Mutations in a minibinder against archaeal DinB

The target was the damage-inducible protein DinB, from Archaea.

Target sequence: MEVEELVFKHLADYHLWAGWKMRELLSGLVSDDFTQEVFGTSPRELVQHIVLALETCFYFIEGEKDKSAFDRVKRLPRQELLKRWEVLDTRLSHAIEEIPQDKIMVKHIKEEPFEIDVVDFFLQYLLHTTHHRGQLAKVLSGLGLEVPSTDYLMFFGEHE

Starting binder sequence: SGNNPNNGEEIDELIDFGKDLYDDIDKYGEKLVKEGNPKYPVDILYLQLMLDVIEDIIEEMEEAGDDATDDEVEEYRQRLEEMLDAFEQLKQ

Predicted complex (target, then binder):
Amino acid sequence: MEVEELVFKHLADYHLWAGWKMRELLSGLVSDDFTQEVFGTSPRELVQHIVLALETCFYFIEGEKDKSAFDRVKRLPRQELLKRWEVLDTRLSHAIEEIPQDKIMVKHIKEEPFEIDVVDFFLQYLLHTTHHRGQLAKVLSGLGLEVPSTDYLMFFGEHE
Amino acid sequence: SGNNPNNGEEIDELIDFGKDLYDDIDKYGEKLVKEGNPKYPVDILYLQLMLDVIEDIIEEMEEAGDDATDDEVEEYRQRLEEMLDAFEQLKQ
Repeated sequence: MEVEELVFKHLADYHLWAGWKMRELLSGLVSDDFTQEVFGTSPRELVQHIVLALETCFYFIEGEKDKSAFDRVKRLPRQELLKRWEVLDTRLSHAIEEIPQDKIMVKHIKEEPFEIDVVDFFLQYLLHTTHHRGQLAKVLSGLGLEVPSTDYLMFFGEHE
Repeated sequence: SGNNPNNGEEIDELIDFGKDLYDDIDKYGEKLVKEGNPKYPVDILYLQLMLDVIEDIIEEMEEAGDDATDDEVEEYRQRLEEMLDAFEQLKQ
């Protein structure tokens, strides 16, 4: 396996593992904790933000045609929101692991459409998810929960 | 006992609300672009999706017009209020 293929495989596998760790904790929360505001946000608001960003990613990948994603996310009960997150994480991980070589044109507010490598577009949303997962861990800790580490080296400790 | 006879007027008010929300989002996107180094391109792309959704809602309401049912009016209101809430959260 070439180094590039190995890196993208590990990145995709880590993304799925880290998301699964958070979703397990979130799935088991008492109802009030999922919507409890801490530091100006709640676990629900952060998960919703992560999911809406991932929906936006695939909205553009699919040619800016299916707008139903926005209505879907805002109305989902917790367990369905977490399931939607899992579906999108899985789709992103499978897509980026293929190391796509093509480009897309993306319509951008107040600017001409811009061209971007699909692999970089997916990387943006993977990293965006990672960023907000860190915020989610902080909010959950602020609620007094024991939050599992999603440090990359913990991933190696759980995989062979 | 059917649909409220004022539904056409309510639809017109919701269309105005949608257009105002569209303009507010559009101005905010322009502000982010003009600031040079906007925080994250993800926010700007998300704003674009929001504009596209609002355009569809407005178009649906314009097609419904006086023929909108009570349930449709309430559904349009709910969708626009959720868009406003999402926009306010993004600005935080």

All structures and changes in binding described here were predicted, and none was measured.

The first mutant changed M to I at position 83, in the binder's third helix, and was about as likely to bind as the start, by the model. Isoleucine lay against target F70 just as methionine had, which suggested that either hydrophobic side chain could serve. The starting sequence remained the working design.

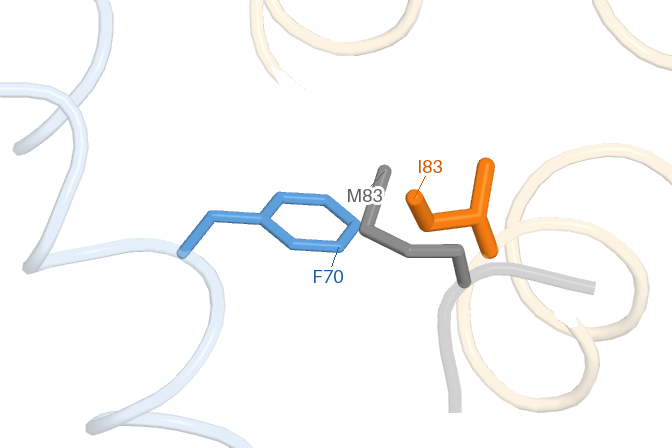
M to I at position 83 beside target F70, with the old side chain in gray, the new one in orange and the target residue in blue. The close-ups each come from a single predicted structure, whose polar contacts are dashed; some don't hold up in repeat predictions, and the text doesn't count them.

The next mutant combined D to F at position 52 with D to A at position 56, both in the second helix. By the model, it was far less likely to bind. Binder D52 had hydrogen-bonded to target Y59, and D56 had formed a salt bridge with target K67. Neither replacement could make such bonds, but the mutant could not be placed reliably on the target, and the two effects could not be separated. Both aspartates stayed.

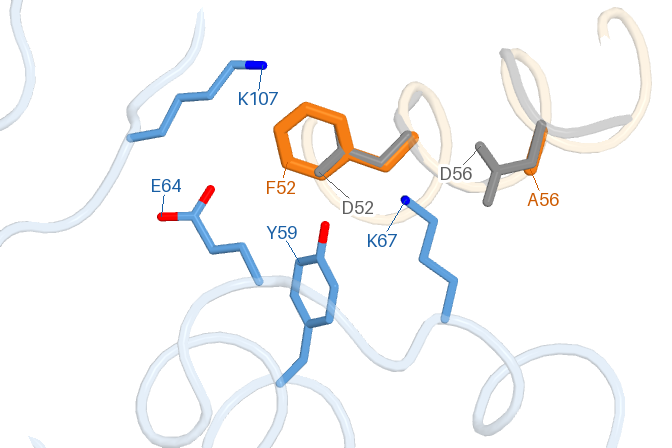
D to F at position 52 and D to A at position 56, laid onto the earlier pose near target Y59, E64, K67 and K107.

With Y to L at position 46, in the second helix, the modelled interaction got stronger. Tyrosine had rested against target L52 and F70, whereas leucine only grazed target T56. The contacts did not explain the gain, though the bulky, polar-tipped ring may have fitted awkwardly. L46 entered the working design.

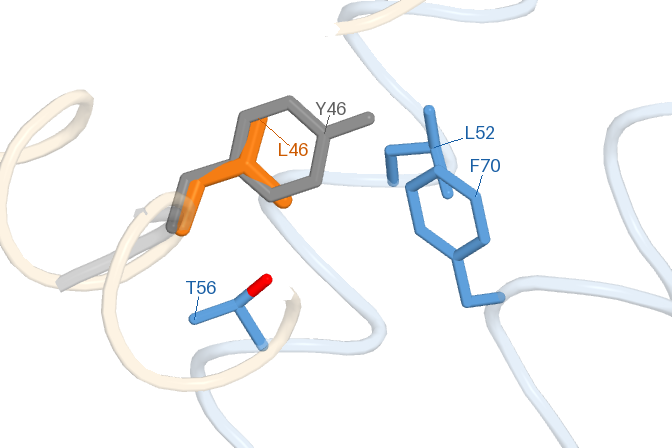
Y to L at position 46, with target L52, T56 and F70.

Changing E to F at position 82, in the third helix, made binding more likely, by the model. Glutamate had formed a salt bridge with target R75 but also sat near the like charge of target D71. Phenylalanine nestled among target Q48, L52, F70, V73 and K74, while binder L46 gained contact with target L52, and binder L49 and V53 with target F70. Covering this largely hydrophobic patch was apparently worth more than the salt bridge. F82 was kept.

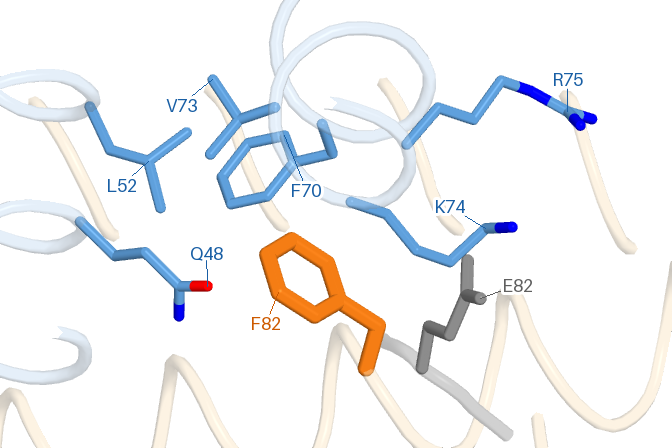
E to F at position 82, with target Q48, L52, F70, V73, K74 and R75.

F to L at the same position weakened the modelled interaction. Leucine touched only target K74 and R75, giving up the ring's contacts with Q48, L52, F70 and V73. New contacts from binder D85, A86 and Q89 to target K74 did not make up the difference. The site seemed to need reach as well as hydrophobicity, and the working design retained F82.

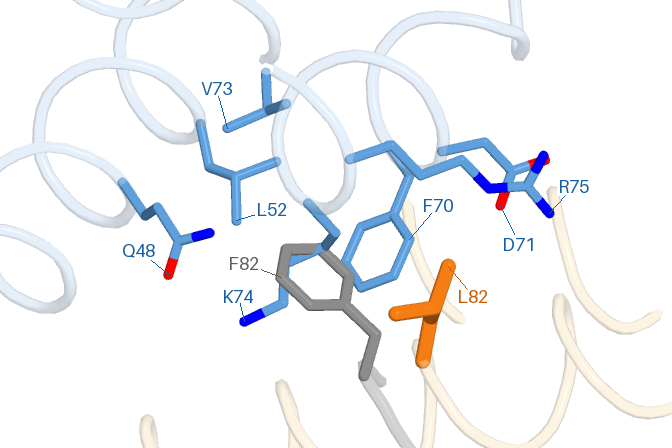
F to L at position 82, among target residues including L52, F70, V73, K74 and R75.

A mutant with M to W at position 83 was much less likely to bind, by the model. Tryptophan still met target F70, and added contact with target L52 and a hydrogen bond to target D71. Elsewhere, however, binder L47 and Q48 lost interactions with target I109, and binder M50 left target F70. Since the smaller isoleucine had been tolerated, the large indole may have shifted the second helix out of place. M83 stayed.

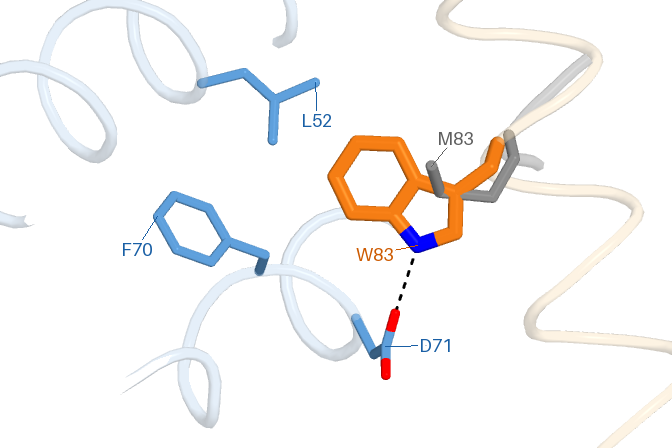
M to W at position 83, with target L52, F70 and D71.

After Q to E at position 89, near the end of the third helix, the modelled interaction became far weaker. Glutamine had hydrogen-bonded to target T41 and leaned on target E45. Glutamate lost that bond and put a negative charge beside E45, which probably outweighed its new salt bridge with target K74. Binder F82 also lost contact with target F70. The mutation was dropped.

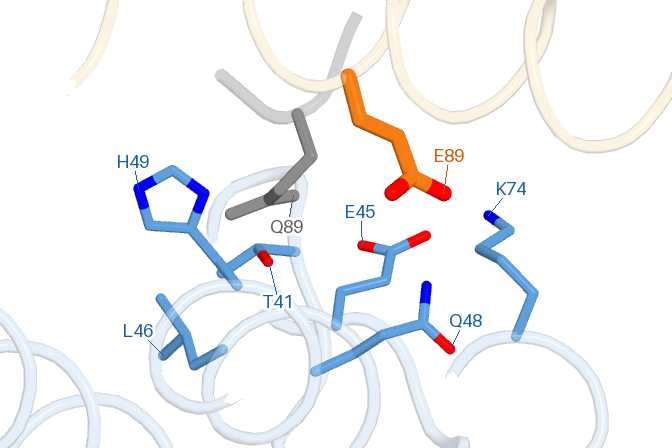
Q to E at position 89, among target residues including T41, E45 and K74.

V to W at position 42, in the second helix, came together with E to D at position 75, in the third. The pair made binding far less likely, by the model. Valine had fitted against target Q124, Y125 and H128, of which tryptophan kept only H128. The shorter acid at 75 held its salt bridge with target K74 but lost the one with R75. Poor fit at 42, reduced reach at 75 or both could have been responsible, and neither mutation was kept.

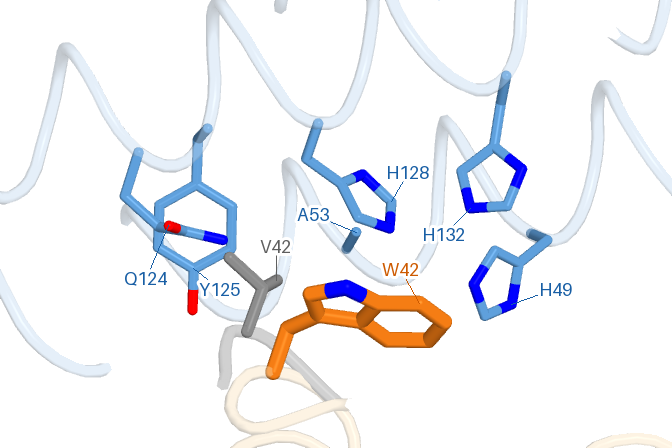
V to W at position 42, among target residues including Q124, Y125 and H128.

The modelled interaction got weaker with L to A at position 45, in the second helix. Leucine had reached target F60, H108 and F121, while alanine's methyl group reached only F60, probably leaving a gap among those rings. The hydrogen bond from binder Q48 to the backbone of target I109 also disappeared. L45 was retained.

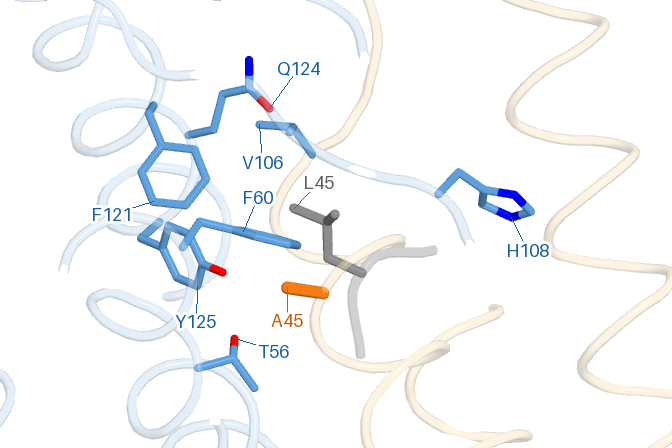
L to A at position 45, among target residues including F60, V106, H108 and F121.

Another mutant paired L to F at position 49, in the second helix, with A to F at position 86, in the third. It was more likely to bind, by the model. Binder F49 kept leucine's contacts with target T56, Y59 and F70 and added E55 and A69. Where alanine had touched only target F70, binder F86 also reached target H49 and L52. Both rings plausibly buried more surface, but this mutant alone could not show which mattered. Both joined the working design.

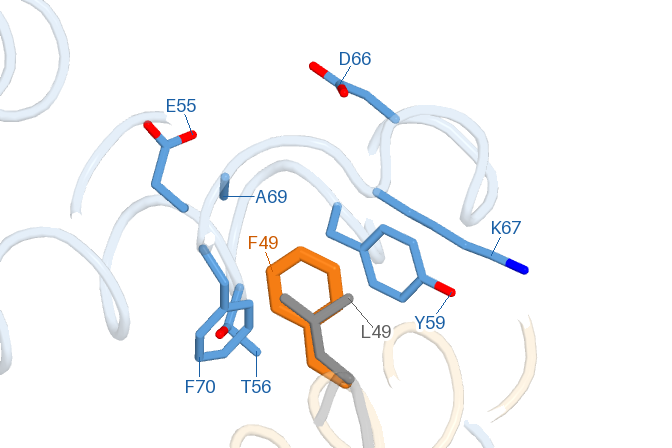
L to F at position 49, among target residues including E55, T56, Y59, A69 and F70.

Combining L to M at position 47, in the second helix, with Q to R at position 89 left the modelled interaction about the same. Methionine only brushed target I109, where leucine had sat more closely. Arginine added a salt bridge with target E45, and binder D52 gained one with target K107. The effects may have cancelled, or each may have been small. Neither mutation was carried forward.

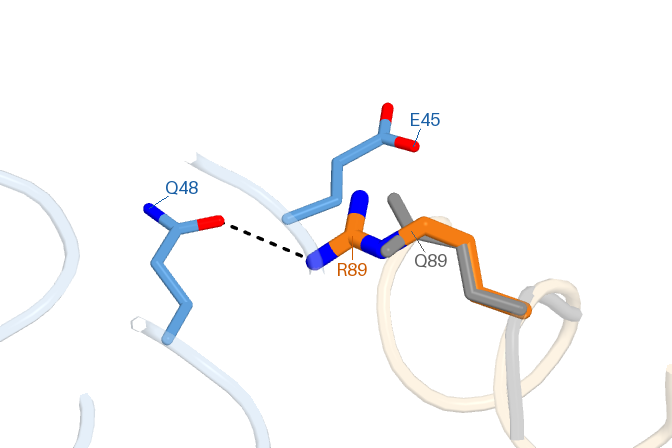
Q to R at position 89, with target E45 and Q48.

M to I at position 50, in the second helix, greatly weakened the modelled interaction. Both side chains touched target F70, so the local contact offered no explanation. Binder L47 did lose target I109, and binder F49 lost target E55. One possibility was that the stiffer, beta-branched isoleucine changed how the helix sat, whereas methionine could bend to fit. M50 remained.

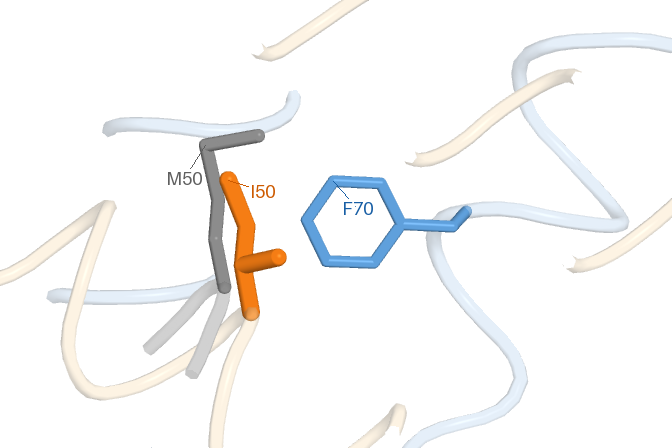
M to I at position 50, beside target F70.

With Q to E at position 48, in the second helix, the binder was about as likely to bind as before, by the model. Glutamate stayed against target F60 and I109 and formed a salt bridge with target K107. It lost contact with target H108 and, lacking glutamine's amide donor, the hydrogen bond to the I109 backbone. This looked like an even trade, and the working design kept Q48.

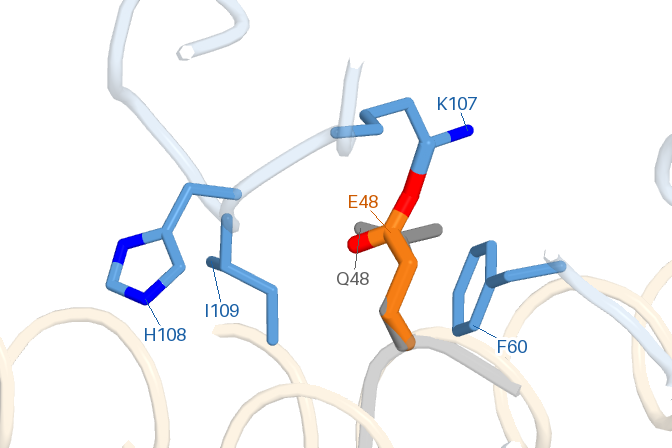
Q to E at position 48, with target F60, K107, H108 and I109.

D to E at position 26, in the first helix, together with V to A at position 53, in the second, made little difference to the modelled interaction. The longer acid preserved the salt bridge with target K110. Alanine lost target K67 but still touched F70, and binder E30 gained its own salt bridge with target K110. Small gains may have offset the loss, and neither mutation was adopted.

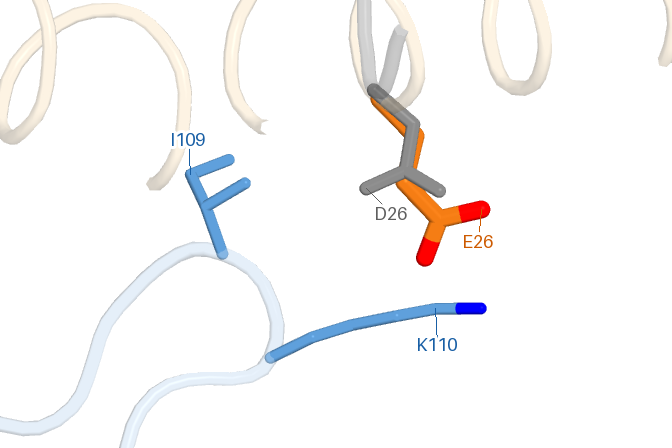
D to E at position 26, with target I109 and K110.

P to F at position 41, early in the second helix, strengthened the modelled interaction. Proline had made no consistent contact with the target, whereas phenylalanine lay against target F114, F121 and Q124. Binder F82 also gained contact with target L52, while binder L47 lost target I109. The gain probably came from extending the interface onto an aromatic patch, and F41 became part of the working design.

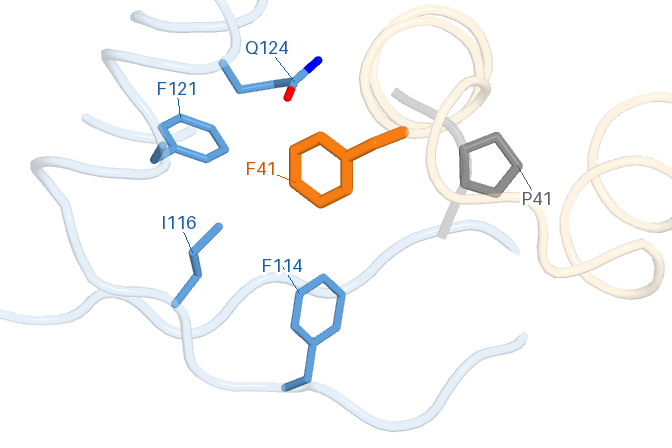
P to F at position 41, with target F114, I116, F121 and Q124.

When F was changed back to L at position 49, the likelihood of binding hardly moved, by the model. Leucine held target T56, Y59 and F70 but gave up E55, K67 and A69. Those outer contacts therefore seemed dispensable, which pointed to F86 as the main source of the earlier paired gain, although F41 had been added since. F49 was left in place.

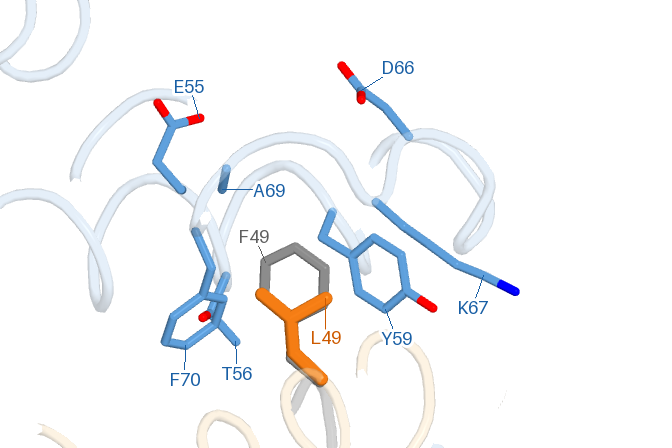
F to L at position 49, among target residues including E55, T56, Y59, K67, A69 and F70.

I to V at position 44, in the second helix, left the modelled interaction essentially unchanged. Both branched side chains rested on target H108, so isoleucine's extra carbon appeared to add little. The working design kept I44.

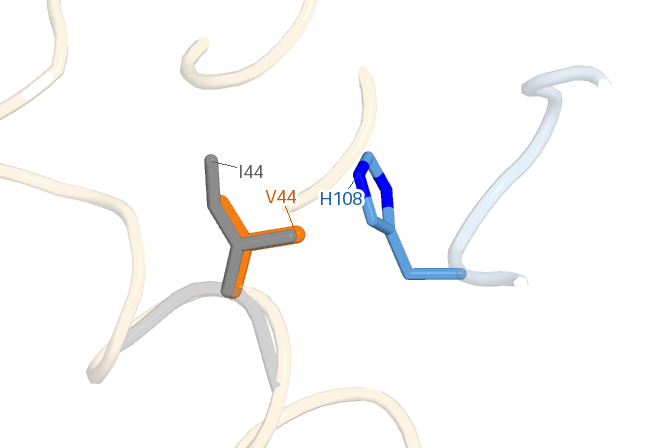
I to V at position 44, beside target H108.

The best design overall carried P to F at position 41, Y to L at 46, L to F at 49, E to F at 82 and A to F at 86. By the model, it was far more likely to bind than the start.

Final binder sequence: SGNNPNNGEEIDELIDFGKDLYDDIDKYGEKLVKEGNPKYFVDILLLQFMLDVIEDIIEEMEEAGDDATDDEVEEYRQRLEFMLDFFEQLKQ

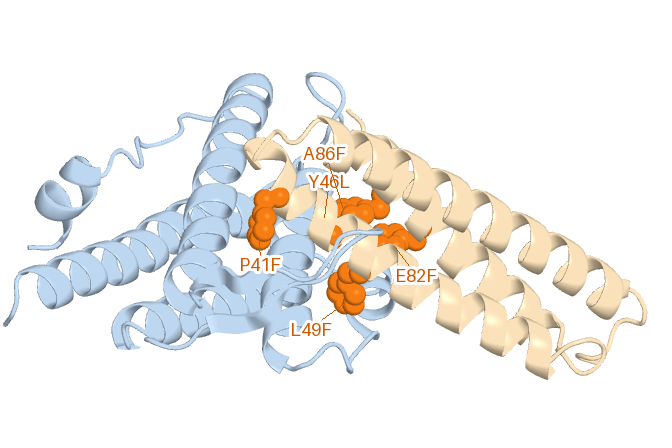
The whole final complex, with the target in pale blue, the binder in pale orange and the side chains that differ from the start as orange spheres.

Against this target, the predictions favored a broad hydrophobic face across the binder's second and third helices. They preferred phenylalanine at 82, and probably at 86, over the patch around target L52 and F70, and another at 41 against target F114 and F121. Leucine was preferred to alanine at binder position 45, beside target F60 and F121, and to tyrosine at 46. Position 49 accepted leucine or phenylalanine, and 44 accepted isoleucine or valine. Beside target F70, methionine was favored at 50, while 83 tolerated methionine or isoleucine.

Around that face, the favored designs matched the target's polar groups. They placed an acid at 26 by target K110, D52 by target Y59, D56 by target K67 and E75 by target K74, with glutamine or glutamate at 48 and glutamine, or possibly arginine, at 89.

The predictions argued against an acid at 89 next to target E45, smaller side chains at 45 or 82, isoleucine at 50 and tryptophan at 83. They also disfavored removing the aspartates at 52 and 56 together, and pairing tryptophan at 42 with aspartate at 75. Added bulk seemed to help where it reached a hydrophobic patch and left the rest of the interface largely in place.